Researcher: The target is a KilA-N domain-containing protein from Enterobacterales, possibly just one domain: MANHVMGYGAPKNHSHLAIEGIFVRRDAAGRFCLNDFQRAAGGEERHNPNRWLRSEMAAQLITELTPDMAFAPVDVVRGGINPGTYACKELVYAYAMWISAAFNLKVIRTFDAVQNTMTTLTSDRIQAGVDLSPGLDTT

The starting design is a 65-residue minibinder: QPEEELLPLPTAEMLAEDKRLARRLGDERALAIVREGEAYVYGHPDDAFIYFIKARELLRRRLAA

Backbone model:
Amino acid sequence: MANHVMGYGAPKNHSHLAIEGIFVRRDAAGRFCLNDFQRAAGGEERHNPNRWLRSEMAAQLITELTPDMAFAPVDVVRGGINPGTYACKELVYAYAMWISAAFNLKVIRTFDAVQNTMTTLTSDRIQAGVDLSPGLDTT
Amino acid sequence: QPEEELLPLPTAEMLAEDKRLARRLGDERALAIVREGEAYVYGHPDDAFIYFIKARELLRRRLAA
Repeated sequence: MANHVMGYGAPKNHSHLAIEGIFVRRDAAGRFCLNDFQRAAGGEERHNPNRWLRSEMAAQLITELTPDMAFAPVDVVRGGINPGTYACKELVYAYAMWISAAFNLKVIRTFDAVQNTMTTLTSDRIQAGVDLSPGLDTT
Repeated sequence: QPEEELLPLPTAEMLAEDKRLARRLGDERALAIVREGEAYVYGHPDDAFIYFIKARELLRRRLAA
């Protein structure tokens, strides 16, 4: 992995996210491709995100999230190099739970791991203190 | 939750009605969203549904104002 520069000077649409080895695509608004989560959960057709979005719970969540129209909570891309259904994080968690509690936990853990990696890369000044970092050296 | 009952798919008639309402209310954003749904209604009706509920929420808010 050849990362020459972590150019922090510009806002990013977040780091790469992988669930069970499946890379999760992001759109320009930072939304997550639900079809990639479907693949990570086993790729079953019964888990089709667009069918799930027709459930009462998902539709209600979209309605609650839509008041700010600057970035819609969900969008469908049918063409281009990255077709798919892209959804905000709140919808990702609801979708993952709809699949199963176990999958939702994997998703939550993956988001946490990415956040911890970003925190380590951006705040690596630990001054003789006993922080979370020393705990990683015990085994 | 895979057995959750699904909301009905929008028909072309439902989208046409929402389009007329959006025009009457002067809601250009809702109108654009309805048009996105119309592009999907025959080939990808699950996708059309997504645009349908977004447009209906905007129209509902406009009517409530």

How does it sit?

Modeller: All structures and outcomes here are computed predictions, not measurements, and real binding may differ. The binder's third helix supplies most of the interface, with F49, I50 and I53 against target L53, A59, I62 and V74. Binder D46 and D47 form salt bridges with target R54 and R78, respectively. The binder's opening loop also meets target R54 through L6, L7 and L9.

Researcher: The first candidate has I50->L, K54->V and E57->Q, in helix 3. The old residues touch target L53 and V74, the V74 backbone, and T63, respectively. Is predicted binding enhanced?

Modeller: No, diminished. No reliable pose emerges, and the mutations' effects can't be separated here.

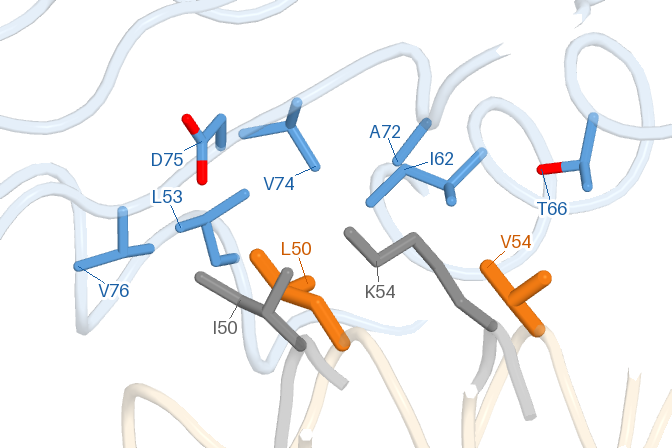
I50->L and K54->V near target L53 and V74, with old side chains gray, new ones orange and target residues blue. Each close-up shows one of several predicted models, with close polar atoms joined by dashes; the text counts only contacts that most of the models share.

Researcher: Binder F49, in helix 3, rests on target L53, R54 and A59. Does modelled binding rise after F49->I?

Modeller: No, it falls sharply, leaving the placement uncertain. A smaller, branched side chain probably can't replace the ring's broad surface.

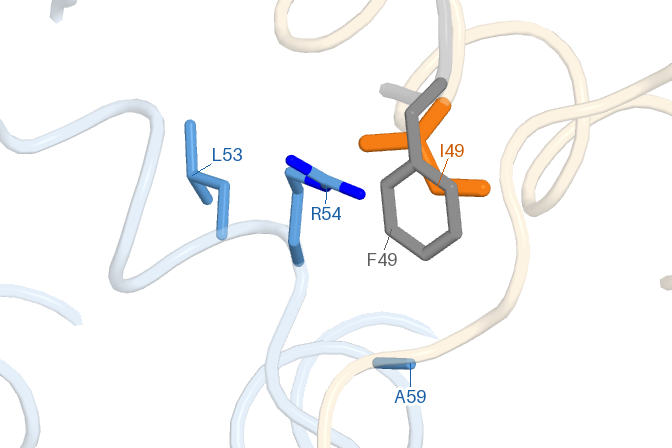
F49->I beside target L53, R54 and A59.

Researcher: E57->Q alone changes the residue touching target T63. True or false: it is expected to outperform the current lead, still the starting design.

Modeller: False, it would underperform, with no dependable pose. Glutamine keeps the size but loses the charge, so charge may matter, though that contact doesn't explain why.

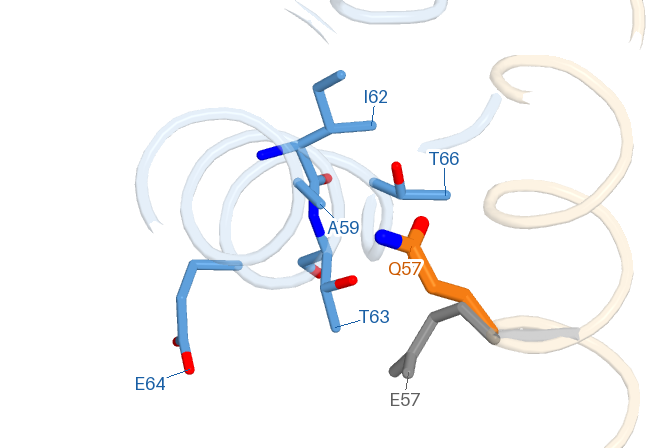
E57->Q overlaid on the earlier pose, near target T63.

Researcher: Binder D47, in helix 3, hydrogen-bonds to target N50, touches V76 and pairs with R78. Does D47->N make a weaker or stronger partner?

Modeller: Stronger, by prediction, and it becomes the current lead. The pose shifts: binder N47 hydrogen-bonds to the target V76 backbone, and both salt bridges go. Asparagine's amide can donate a hydrogen bond, unlike aspartate, which may suit this target strand.

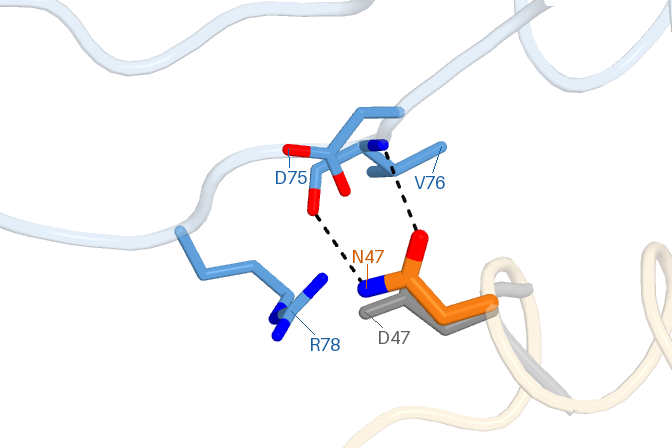
D47->N near target D75, V76 and R78, with the old binder overlaid on the new pose.

Researcher: Next are E5->D in the opening loop and I33->Y in helix 2, neither site in steady contact, plus N47->D against target V76. Would skipping this candidate mean missing a better binder?

Modeller: No, predicted binding declines steeply, with no clear pose. Losing the amide may contribute, but its effect isn't isolated.

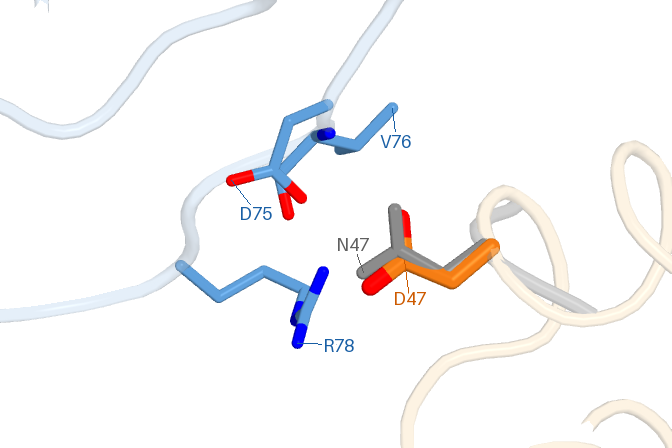
N47->D overlaid on the earlier pose, near target V76.

Researcher: Binder L6 touches target R51 and R54, N47 meets target V76, and I53 meets target A59, I62 and T63. With L6->V, N47->G and I53->T, do we lose affinity?

Modeller: Yes, expected affinity drops greatly, and the placement is unresolved. Each side chain shrinks, probably costing packing, and glycine may loosen helix 3.

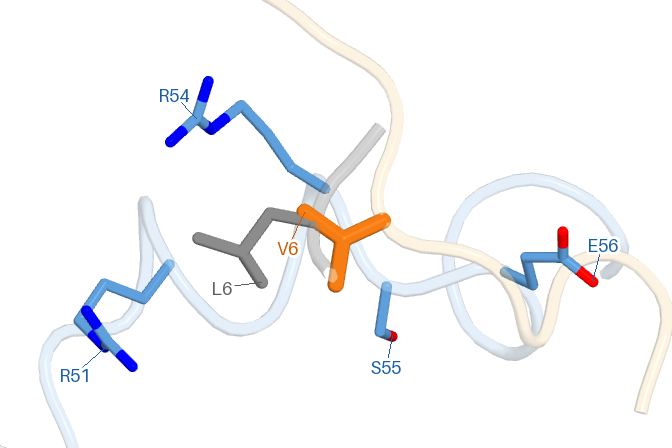
L6->V overlaid on the earlier pose, near target R51 and R54.

Researcher: Is binding enhanced by L6->E, H44->N and D46->E? Binder L6 lies against target R51 and R54, loop residue H44 against target R78, and D46 against target N50 and V76.

Modeller: Yes, it is predicted to be, making this the current lead. Binder E6 forms salt bridges with target R51 and R54, E46 pairs with target R78, and N44 hydrogen-bonds to the target V76 backbone. Acids plausibly suit these arginines, though no single mutation can be credited.

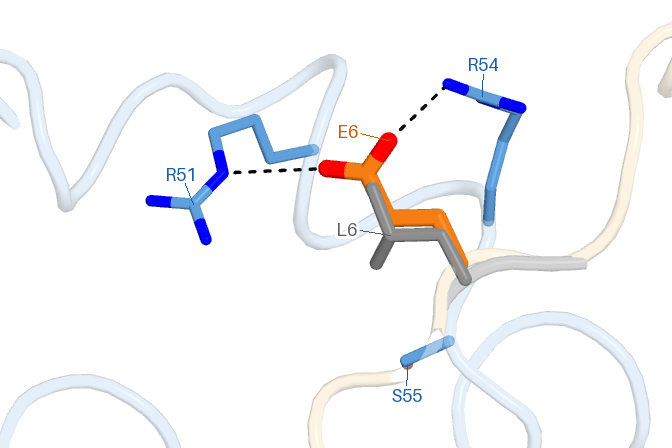
L6->E beside target R51 and R54.

Researcher: Does binding rise after E6->I, F49->L and I53->L? Binder E6 pairs with target R51 and R54, F49 touches target R54, and I53 meets target A59, I62 and T63.

Modeller: No, computed binding falls a long way. Binder I6 and L49 touch only target R54, and L53 only target A59. Lost salt bridges and thinner packing may both contribute.

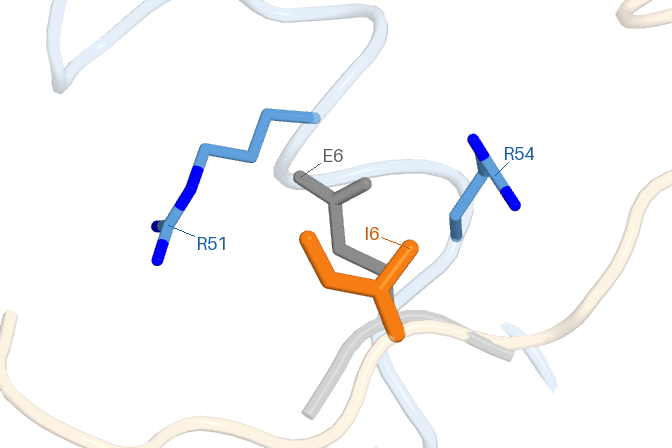
E6->I beside target R51 and R54.

Researcher: Binder K54 now hydrogen-bonds to the target T63 backbone and touches P67. True or false: K54->F would outperform the current lead.

Modeller: False, it is predicted to underperform. The ring reaches target T66, F71, A72 and P73, while binder I50 leaves target I62. Despite the new contacts, a rigid ring may fit awkwardly here.

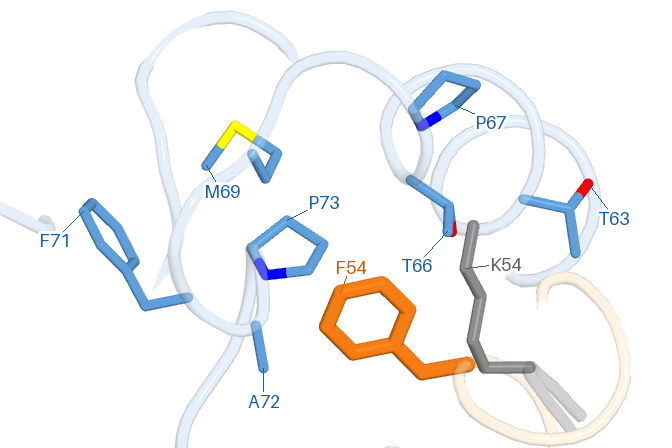
K54->F among target T66, F71, A72 and P73.

Researcher: Binder L9, in the opening loop, leans on target R54. Does L9->G make a weaker or stronger partner?

Modeller: Much weaker, the prediction suggests, with no settled pose. Glycine removes the side chain and adds flexibility, probably unsettling the loop.

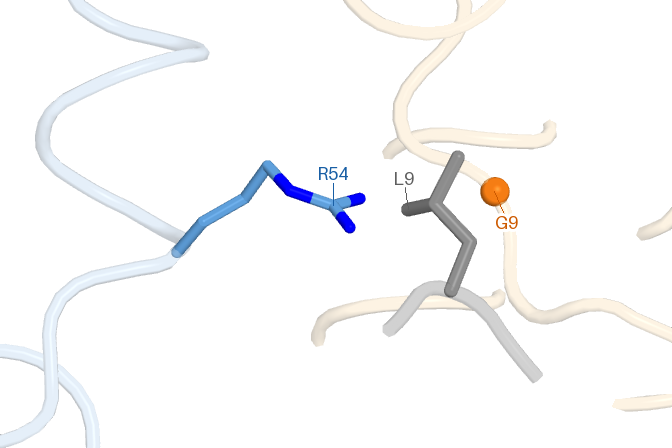
L9->G beside target R54.

Researcher: Take G43->W, F49->Q and I50->V. Binder G43, in helix 2, grazes target R78, F49 meets target R54, and I50 meets target L53, I62 and V74. Would skipping this mean missing a better binder?

Modeller: No, expected binding is far poorer, and the pose is uncertain. Reduced hydrophobic packing or crowding by tryptophan could be responsible.

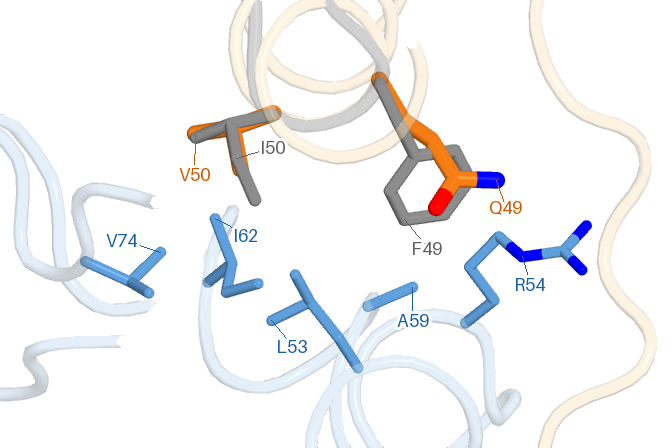
I50->V and F49->Q overlaid on the earlier pose, near target L53, R54 and V74.

Researcher: Binder loop residue P8 brushes target R54, N44 meets target V76 and R78, and E57 touches target T63. With P8->R, N44->E and E57->Y, do we lose affinity?

Modeller: Yes, predicted affinity falls heavily, without a trustworthy pose. Losing the acid at binder position 57 may matter again, as may either loop mutation.

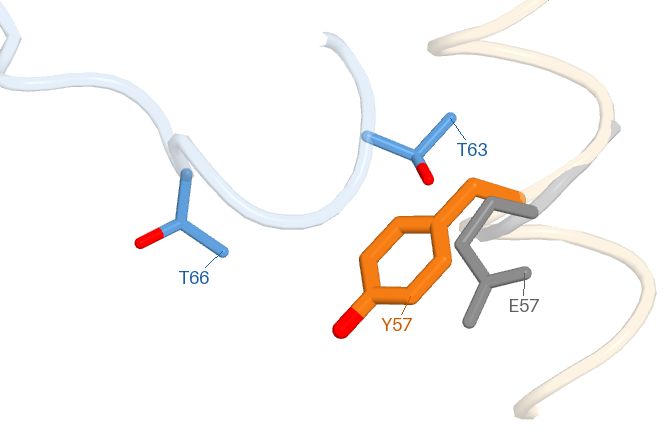
E57->Y overlaid on the earlier pose, near target T63 and T66.

Researcher: E6->L and E46->M replace the acids paired with target R51 and R54, and with R78, respectively. Is binding enhanced?

Modeller: Yes, modelled binding improves, and this becomes the current lead. Binder L6 still touches both its arginines, while M46 spreads across target N50, L53, R54 and V76. Those salt bridges appear dispensable, perhaps because nonpolar packing compensates, though the two mutations aren't separated.

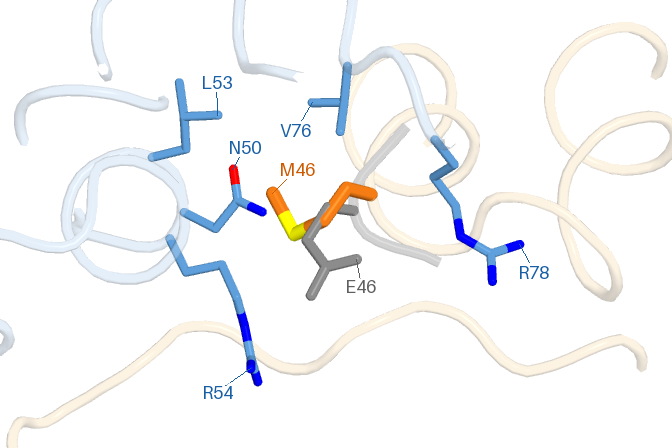
E46->M among target N50, L53, R54 and V76.

Researcher: Binder K54 now hydrogen-bonds to the target T66 backbone. Does binding rise after K54->M?

Modeller: Yes, it is predicted to rise, so the current lead gains M54. It nestles against target T66, A72 and P73, and binder R29 gains hydrogen bonds to the target backbone. Flexible methionine may fit where phenylalanine is too bulky. Both cost binder I50 its contact with target I62, so that loss doesn't explain their difference.

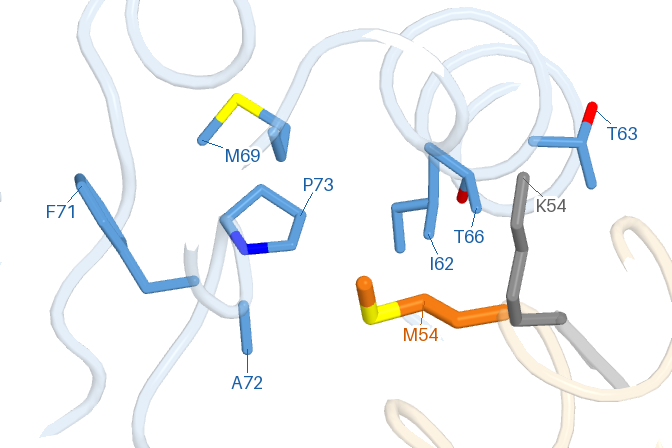
K54->M among target T66, A72 and P73.

Researcher: Binder I33 has no steady contact, while N47 hydrogen-bonds to target D75 and V76. True or false: I33->Y with N47->D would outperform the current lead.

Modeller: False, it is expected to fall far short, with no reliable placement. Aspartate may be repelled by target D75, or tyrosine may disturb the binder's fold.

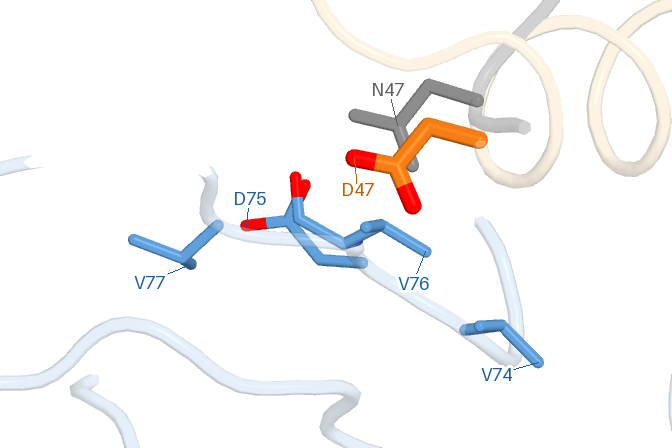
N47->D overlaid on the earlier pose, near target D75 and V76.

Researcher: Now combine I33->Y and N47->D with N44->H, where the asparagine meets target V76 and R78. Weaker or stronger than the current lead?

Modeller: Far weaker in the prediction, and the pose is unclear. The other two mutations already fare poorly together, so this says little about histidine.

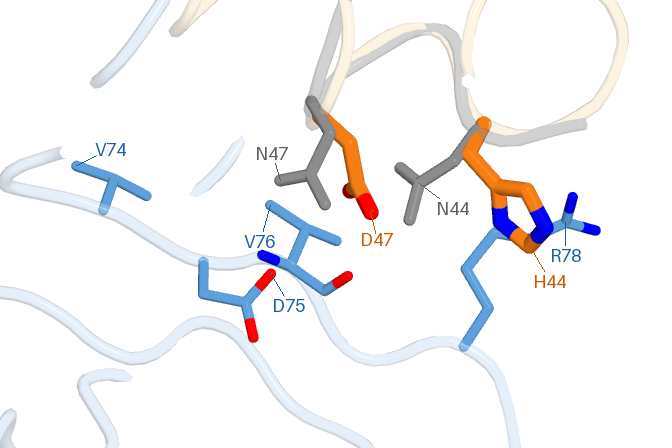
N47->D and N44->H overlaid on the earlier pose, near target D75, V76 and R78.

Researcher: Take N44->H and N47->D with I53->V, where the isoleucine touches target I62. Would skipping this mean missing a better binder?

Modeller: No, computed binding declines sharply, again without a firm pose. Binder I33 is intact, so the lost amides or the smaller valine presumably account for it.

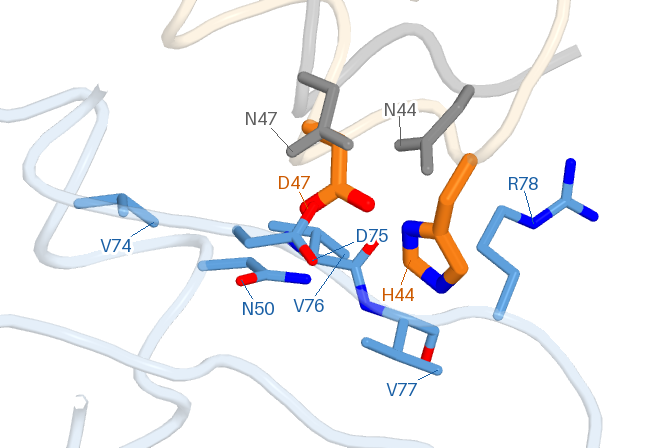
N47->D and N44->H overlaid on the earlier pose, near target N50, V76 and R78.

Researcher: Binder M46 lies on target N50, L53, R54 and V76. If we combine M46->D with N47->D and I53->V, do we lose affinity?

Modeller: No, predicted affinity is about the same, and the current lead stays. Binder D46 and D47 pair with target R54 and R78, as at the start, and V53 touches target A59 and I62. The salt bridges may offset lost hydrogen bonds, so aspartate's cost at position 47 seems to depend on its neighbours.

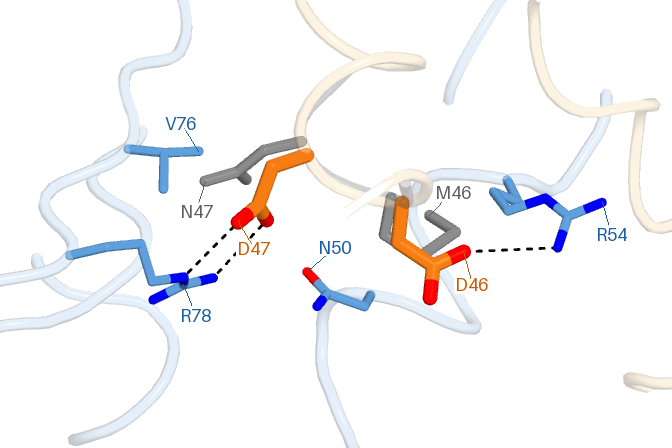
M46->D and N47->D near target R54 and R78, with the old binder overlaid on the new pose.

Researcher: Which design is best overall?

Modeller: The one carrying H44->N, D46->M, D47->N and K54->M, predicted to bind far better than the start: QPEEELLPLPTAEMLAEDKRLARRLGDERALAIVREGEAYVYGNPMNAFIYFIMARELLRRRLAA

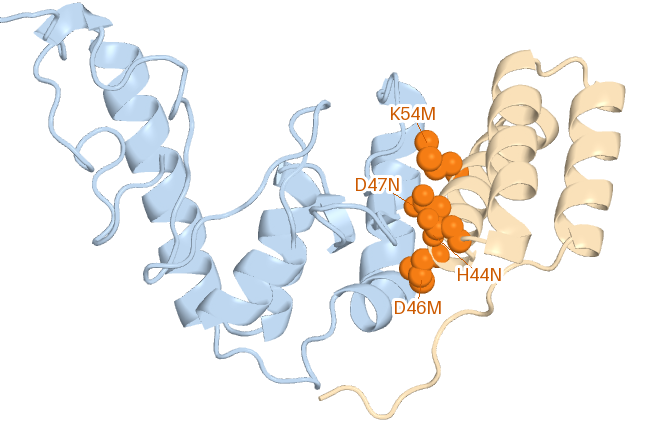
The final complex, with the target pale blue, the binder pale orange and side chains that differ from the start as orange spheres.

Researcher: What does this target want from a binder?

Modeller: The predictions favor asparagine at binder position 47, and less certainly at 44, to hydrogen-bond with the target strand around V76. They favor flexible, nonpolar methionine at binder position 54, against target T66, A72 and P73, and probably at binder position 46. Keep binder L9 and aromatic F49 against target R54, and acidic E57 beside target T63. Binder position 6 accepts leucine or glutamate, while isoleucine looks safest at 50 and 53, though neither is changed alone.

The predictions argue against glycine at binder position 9, isoleucine at 49, phenylalanine at 54 and glutamine at 57. Aspartate at 47 is doubtful without aspartate at 46. Although this target surface is rich in arginine, the best predicted design meets it through packing and hydrogen bonds, without salt bridges.